The starting design is a 122-residue nanobody modelled against a Verticillium protein, the stress responsive A/B barrel domain-containing protein. It sits on a mostly helical patch, which it meets with all three CDR loops and part of its framework.

Target sequence: MTINRITLFKIAKDEDRATLLGFYKTMQQTALKDGKPYILGVKAGVAAPNPRDQGYTVAVQSTFASTEDMAFYDNECAGHAKLKAFVKTVHEGAMMVYFENALE

Starting nanobody: QVQLQESGGGLVQAGGSLRLSCAVSGSNFRILALGWYRQAPGKQREFVASIYSDGSTRYRDSVKGRFTISRDNAKNTVYLQMNSLKPEDTAVYYCNADTYWDGPEPGVGDYWGQGTQVTVSS

In silico complex, binder last:
Amino acid sequence: MTINRITLFKIAKDEDRATLLGFYKTMQQTALKDGKPYILGVKAGVAAPNPRDQGYTVAVQSTFASTEDMAFYDNECAGHAKLKAFVKTVHEGAMMVYFENALE
Amino acid sequence: QVQLQESGGGLVQAGGSLRLSCAVSGSNFRILALGWYRQAPGKQREFVASIYSDGSTRYRDSVKGRFTISRDNAKNTVYLQMNSLKPEDTAVYYCNADTYWDGPEPGVGDYWGQGTQVTVSS
């Protein structure tokens, strides 16, 4: 039912990480589907350095009500499109996985 | 659908200049960003420059002060003026468009051209 999404970015400069977090800060409230907010949650932060981080420096957790809403986020959402247009100029790698909670 | 066509590549001596052009055509799109990326043999594609719909620009650090991105909205064309070229600038240069459409059949797009070769000899 609920779709959980994890996104990680390799972004080297502090200022670029701050700019990316700025996009995420307003995403939940300003991203609209049919005139209404549709993203259930967004949390993002600078990754704490550790030996297992593999170079990832920003982590994002987002949740959607359905795969249809996540498809809208990726394919039709203007707010996400602006974020993607920025982040691809600054990252050296990215990954994304999504899942339904298997523990319930 | 959106198509991108690069031109202006070629062979130039170090210290020289080239101007790349990229024509954007198609239907059902608005431009969010236009940019240039490059890929040298055996290397990953890397960002060079972008111009956003509000006119703001970004550059890779190694090209700042030497390269200038600009656009002509009437022609739907983006340019990359490359001055003070160095052998390490040798690569295939790709035009990229980030698009959005809020009309019938709305959507976002990430479109790439076929590339134009730039070779800088020492």

Numbering runs sequentially along each chain, without an antibody scheme. All structures and binding effects here come from structure prediction, not from experiments.

The binder's Asn96, Asp98, Asp110 and Tyr37 gather around target Lys88, while its Arg58 and Asp61 form salt bridges with target Asp16 and Lys13. Binder Leu32, Phe47, Tyr52, Tyr100 and Val108 rest along the target's stretch from Asn75 to Thr89. Each candidate makes one swap in the current lead, initially this design, and is compared with it.

## Candidate 1: Y52Q

Q: What does Y52Q do in CDR2?

A: Predicted binding is about unchanged, so the lead stays. Tyrosine lies against target Ala85 and Phe86 and hydrogen bonds to the Ala85 backbone, whereas glutamine only grazes Ala85. The contacts do not explain why this loss costs so little.

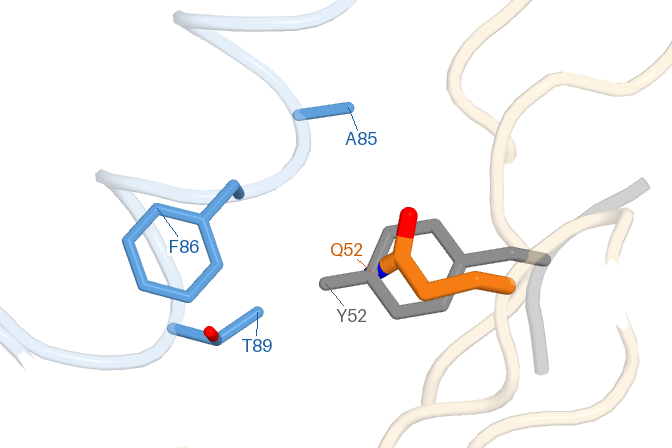
Y52Q beside target Ala85, Phe86 and Thr89, with the old side chain gray, the new one orange and target residues blue. Only one of the repeated predictions is pictured each time, with dashes for its possible hydrogen bonds; the text follows the consensus of the predictions, so the two can differ.

## Candidate 2: R58F

Q: How does R58F, also in CDR2, fare?

A: It comes out far behind in the prediction, with no reliable placement on the target. Arginine forms a salt bridge with target Asp16, leans on Phe86 and hydrogen bonds to Thr89. A phenyl ring can make neither polar interaction, which probably explains the drop.

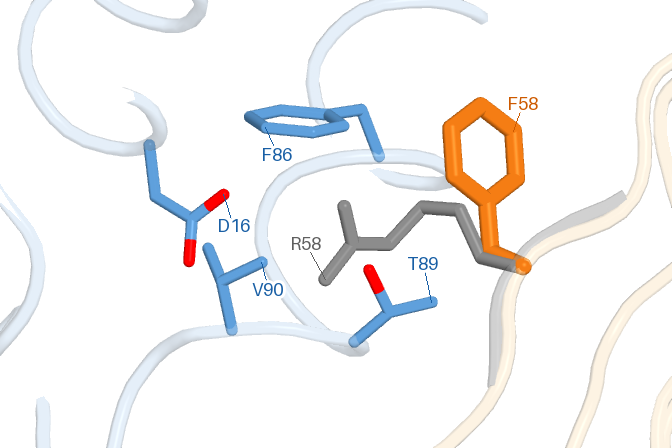
R58F overlaid on the lead's pose, near target Asp16, Phe86 and Thr89.

## Candidate 3: L32P

Q: What follows from L32P in CDR1?

A: Predicted binding is much weaker, and the binder's position becomes uncertain. Leucine covers target Ala81 and Lys82. Proline has less reach and restricts the backbone, so it may both give up that packing and distort the loop.

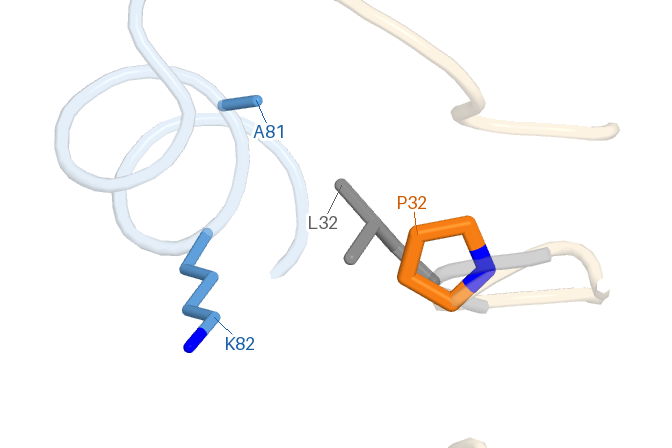
L32P overlaid on the lead's pose, near target Ala81 and Lys82.

## Candidate 4: D98G

Q: What is the effect of D98G in CDR3?

A: This candidate falls far behind in the prediction and finds no convincing binding mode. Aspartate touches target Ala85 and pairs with the charge of Lys88. Glycine has no side chain for either job and may also loosen the loop.

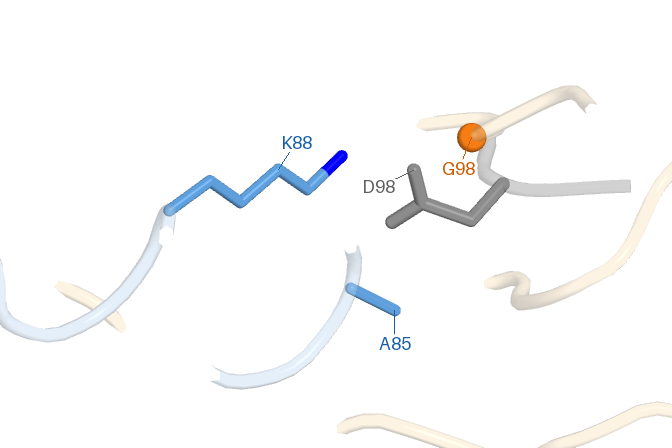
D98G beside target Ala85 and Lys88.

## Candidate 5: Y52F

Q: How does Y52F compare in CDR2?

A: It comes out ahead in the prediction and becomes the current lead. The ring stays against target Ala85 and Phe86, while the hydroxyl and the hydrogen bond to the Ala85 backbone are gone. A partly buried hydroxyl may cost more in lost hydration than its bond repays. Since glutamine roughly matches tyrosine, the ring seems helpful rather than essential.

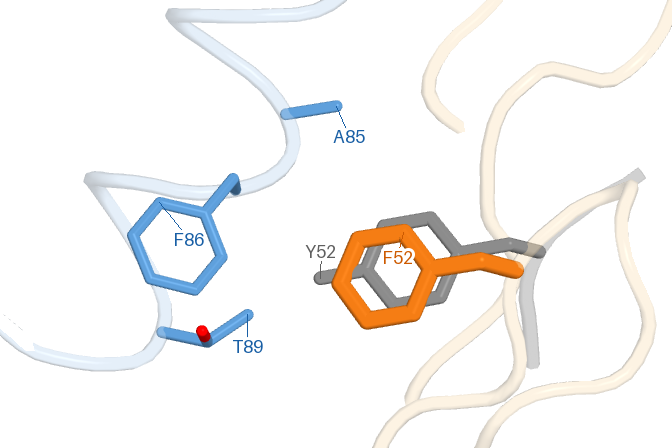
Y52F beside target Ala85, Phe86 and Thr89.

## Candidate 6: R58K

Q: What happens with R58K in CDR2?

A: Predicted binding is far weaker, with no dependable pose. Lysine keeps the positive charge but is shorter and lacks arginine's flat guanidinium group, which can donate hydrogen bonds in several directions. It probably cannot serve target Asp16 and Thr89 together while resting on Phe86.

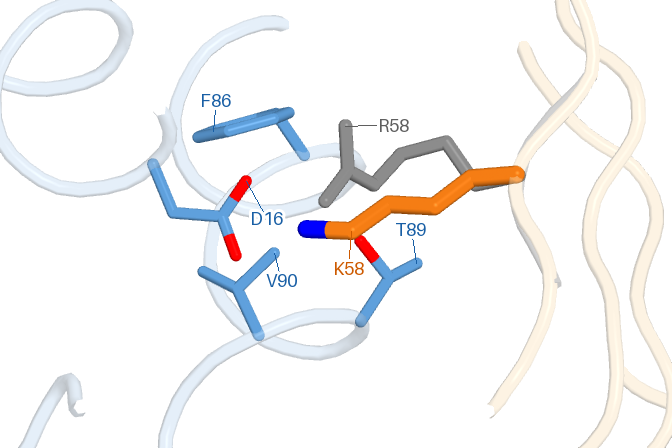
R58K overlaid on the lead's pose, near target Asp16, Phe86 and Thr89.

## Candidate 7: Y100N

Q: Where does Y100N, in CDR3, leave the design?

A: The prediction puts it far behind and cannot place it with confidence. Tyrosine rests on target Ala78. Small, polar asparagine offers much less surface, so the ring may matter more than this modest contact suggests.

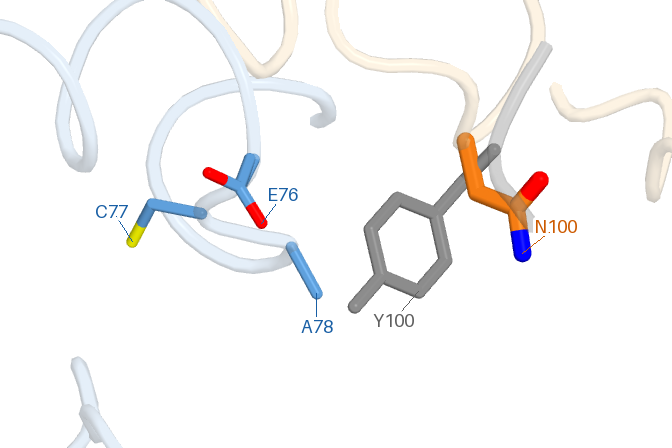
Y100N overlaid on the lead's pose, near target Glu76, Cys77 and Ala78.

## Candidate 8: Y100K

Q: And Y100K at the same position?

A: Predicted binding is much weaker. Lysine still reaches target Ala78, so the contacts alone do not explain the result. A flexible, charged chain may be a poor substitute for a broad, rigid ring.

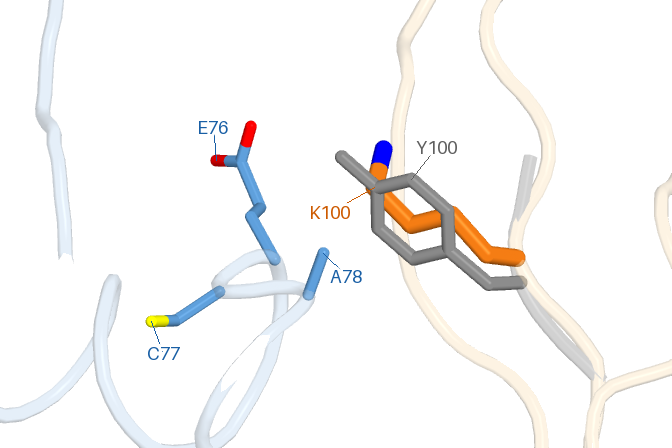
Y100K beside target Glu76, Cys77 and Ala78.

## Candidate 9: S50N

Q: What does S50N bring to CDR2?

A: It comes out behind in the prediction. Serine brushes target Thr89, and asparagine brushes both Thr89 and Ala85. Elsewhere, binder Tyr37 gains a hydrogen bond to the target's Lys88 backbone, but binder Leu32 loses touch with target Lys82. The larger side chain may nudge the interface into a poorer fit.

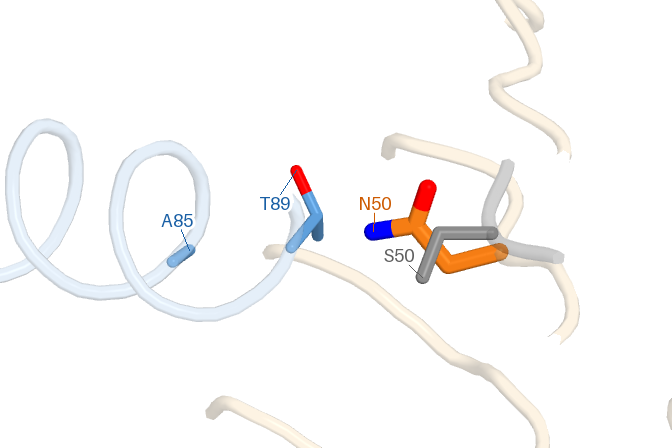
S50N beside target Ala85 and Thr89.

## Candidate 10: Y100R

Q: How does the design respond to Y100R in CDR3?

A: Predicted binding is far weaker, and no trustworthy pose emerges. Arginine is large and has a flat end, yet apparently cannot replace tyrosine over target Ala78. Together with asparagine and lysine, this suggests a preference for an aromatic ring.

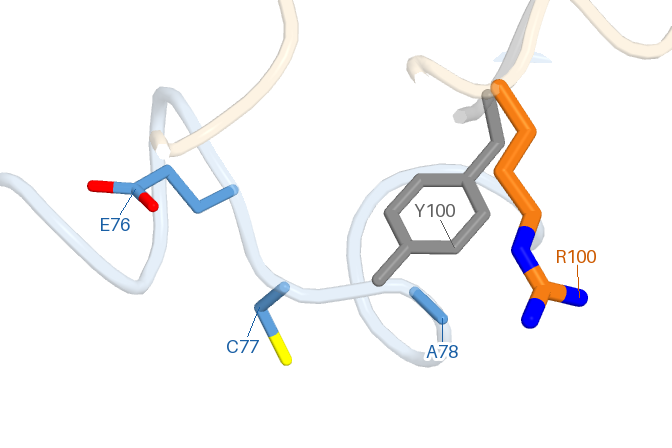
Y100R overlaid on the lead's pose, near target Glu76, Cys77 and Ala78.

## Candidate 11: D110R

Q: What comes of D110R in CDR3?

A: The candidate lands far behind in the prediction, its placement unresolved. Aspartate forms a salt bridge with target Lys88. Reversing the charge removes that attraction and likely sets a bulky positive group against the lysine.

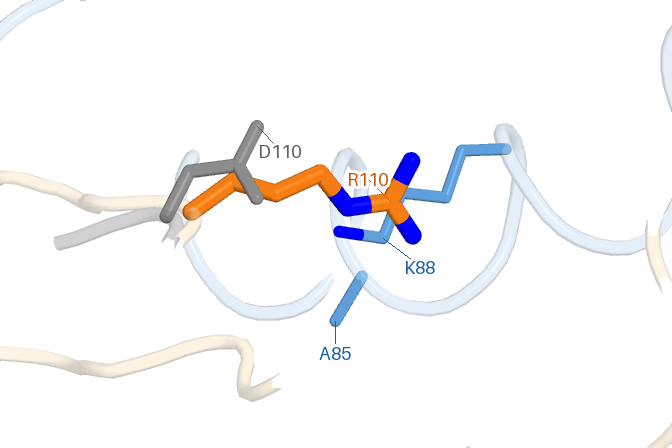
D110R overlaid on the lead's pose, near target Ala85 and Lys88.

## Candidate 12: R58G

Q: What does R58G do in CDR2?

A: Predicted binding is much weaker, and the model settles on no clear arrangement. Glycine removes the whole side chain linking target Asp16, Phe86 and Thr89. Neither a ring, another positive group nor empty space appears to stand in for arginine.

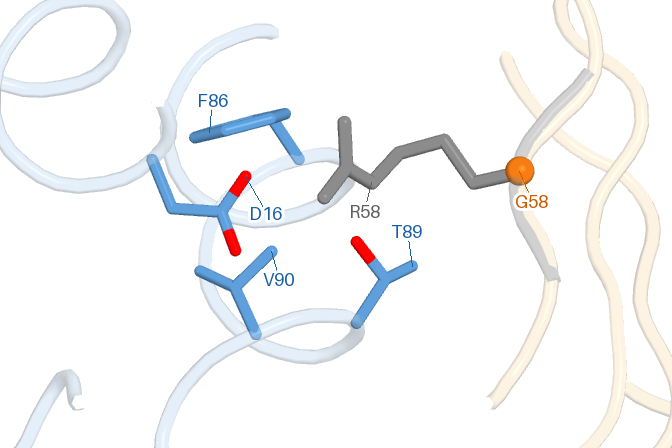
R58G overlaid on the lead's pose, near target Asp16, Phe86 and Thr89.

## Candidate 13: E105P

Q: How does E105P fare in CDR3?

A: Predicted binding is stronger, and this becomes the current lead, carrying Y52F/E105P. Neither glutamate nor proline keeps a lasting contact with the target. However, binder Pro106 now rests on target Glu76, and binder Asp98 adds packing against target Lys88. Proline may stiffen the loop in a useful shape, and shedding a negative charge in the loop facing Glu76 could also help.

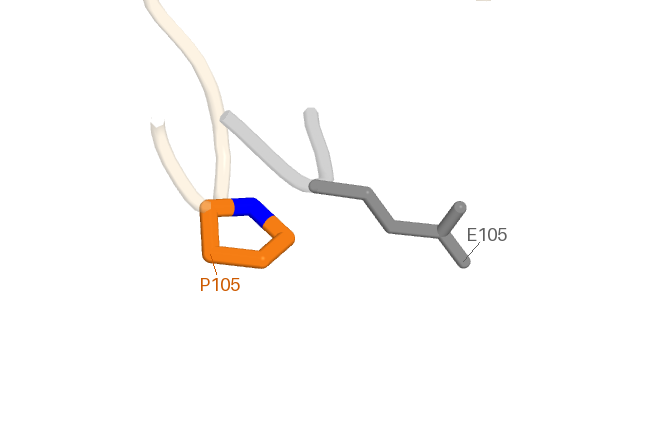
E105P, with no target residue close enough to be drawn.

## Candidate 14: L32Q

Q: What changes with L32Q in CDR1?

A: It comes out behind in the prediction. Leucine's packing against target Ala81 and Lys82 gives way to glancing contacts with those residues, Ala78 and Ala85. Binder Asp98 also loses its packing against target Lys88. This alanine-rich surface probably suits a nonpolar side chain better than an amide.

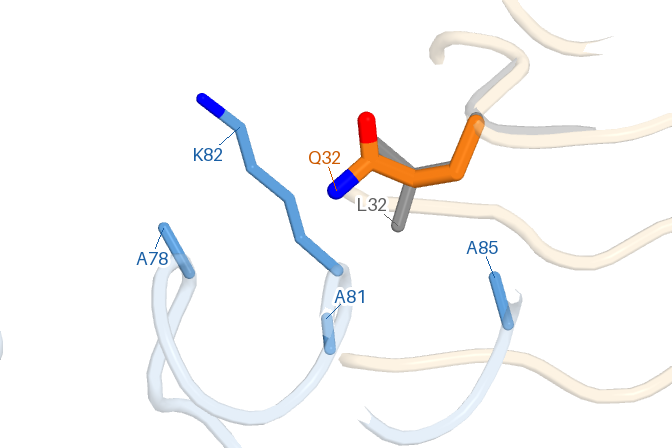
L32Q beside target Ala78, Ala81, Lys82 and Ala85.

## Candidate 15: R58K

Q: What does R58K do now that the lead includes E105P?

A: Predicted binding is far weaker, as before, and the pose is again uncertain. The altered CDR3 does not appear to compensate for losing arginine's hold on target Asp16, Phe86 and Thr89.

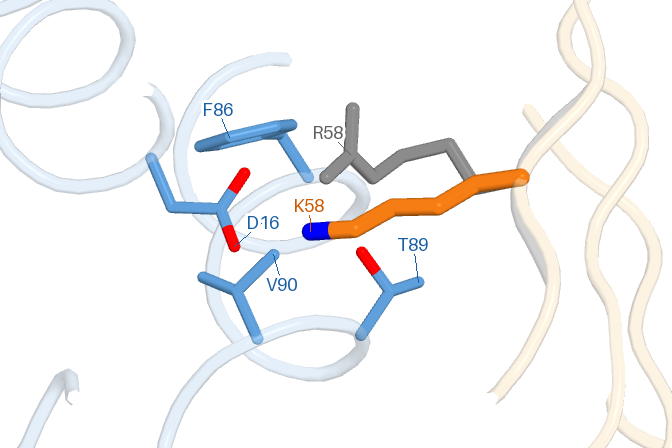
R58K overlaid on the lead's pose, near target Asp16, Phe86 and Thr89.

## Candidate 16: P106E

Q: What is the result of P106E in CDR3?

A: The prediction places it far behind. Proline sits against target Glu76, whereas glutamate only skims Glu76 and Phe72, and the binder shifts on the target. Repulsion between the glutamates and a more flexible loop are both plausible causes.

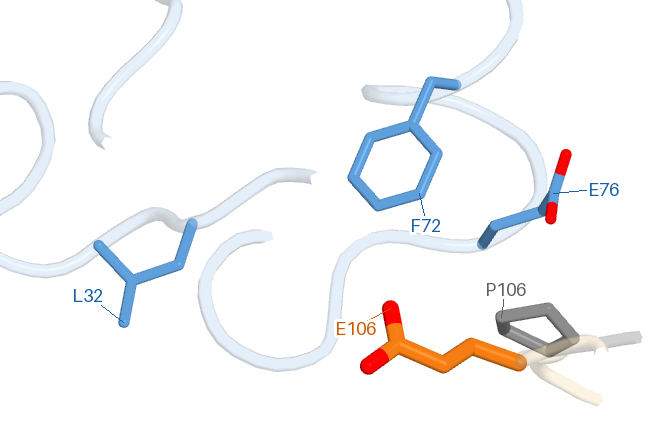
P106E beside the target's Leu32, Phe72 and Glu76.

## Candidate 17: A33G

Q: How does A33G compare in CDR1?

A: Predicted binding is much weaker, with no secure placement. Alanine only grazes target Ala85, which hardly accounts for such a loss. Its methyl group may instead support the binder's local shape.

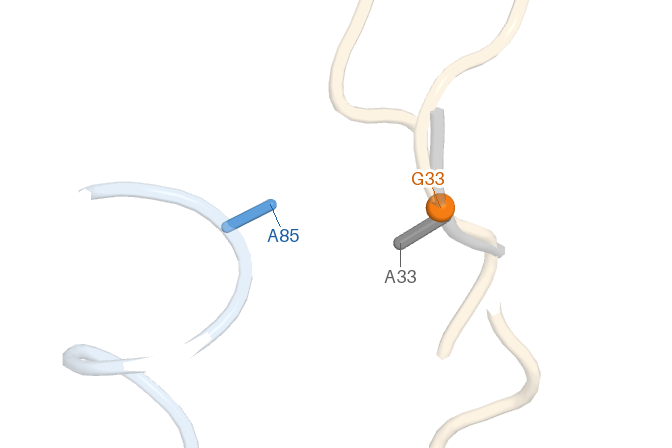
A33G overlaid on the lead's pose, near target Ala85.

## Candidate 18: A33L

Q: And A33L at that position?

A: It comes out far behind in the prediction and lacks a reliable pose. Leucine may be too bulky for the space beside target Ala85. Taken with glycine, this suggests a snug site that suits a methyl group.

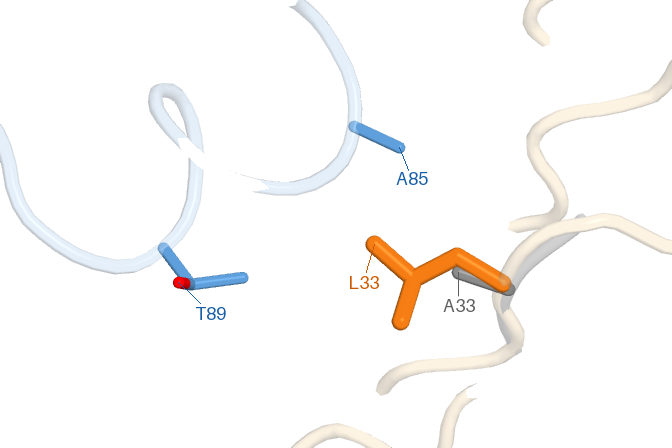
A33L beside target Ala85 and Thr89.

## Candidate 19: V108I

Q: What does V108I do in CDR3?

A: This candidate comes out ahead in the prediction and becomes the current lead. Like valine, isoleucine touches target Asn75, Glu76 and Ala81 and keeps a backbone-to-backbone hydrogen bond with Asn75. Binder Tyr100 now also lies against target Glu76 and Cys77. The extra carbon may improve the fit and help seat that ring.

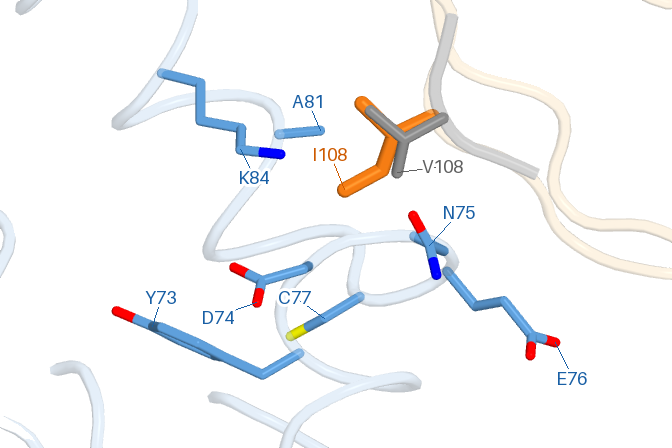
V108I beside target Asn75, Glu76, Ala81 and Lys84.

## What this target wants

The best design overall carries Y52F/E105P/V108I. Its predicted binding is much stronger than the starting design's, and its interface is modelled with confidence.

Final nanobody: QVQLQESGGGLVQAGGSLRLSCAVSGSNFRILALGWYRQAPGKQREFVASIFSDGSTRYRDSVKGRFTISRDNAKNTVYLQMNSLKPEDTAVYYCNADTYWDGPPPGIGDYWGQGTQVTVSS

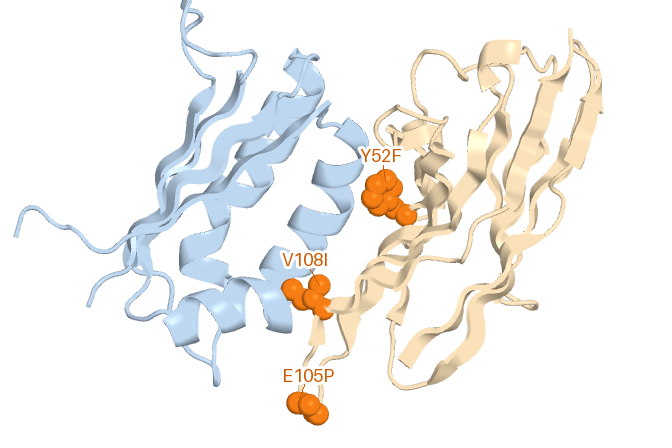
The final complex, with the target pale blue, the binder pale orange and side chains that differ from the start as orange spheres.

The predictions favor keeping the charged anchors. Binder position 58 needs arginine to join target Asp16, Phe86 and Thr89. Aspartates at binder positions 98 and 110 pair with target Lys88, supported by binder Asn96 and Tyr37. Binder Phe47 on target Thr89 and the salt bridge from binder Asp61 to target Lys13 persist but are untested, as is the close approach of binder Lys64 to that same positive Lys13.

Around these anchors, the predictions favor well-fitted, largely nonpolar binder side chains: leucine at 32 against target Ala81, phenylalanine at 52 against Ala85 and Phe86, and isoleucine at 108 against Asn75, Glu76 and Ala81. Binder Tyr100 covers target Glu76 to Ala78 and, in the final model, hydrogen bonds to the Glu76 backbone. Prolines suit binder positions 105 and 106, probably by shaping CDR3, and small residues suit 33 (alanine) and 50 (serine).

The predictions disfavor replacing the binder's Arg58, even with lysine, removing or reversing the negative charges facing target Lys88, and putting glutamate beside target Glu76. In the binder they also argue against proline or glutamine at 32, flexible polar side chains at 100, glycine at 33, and extra bulk at 33 or 50.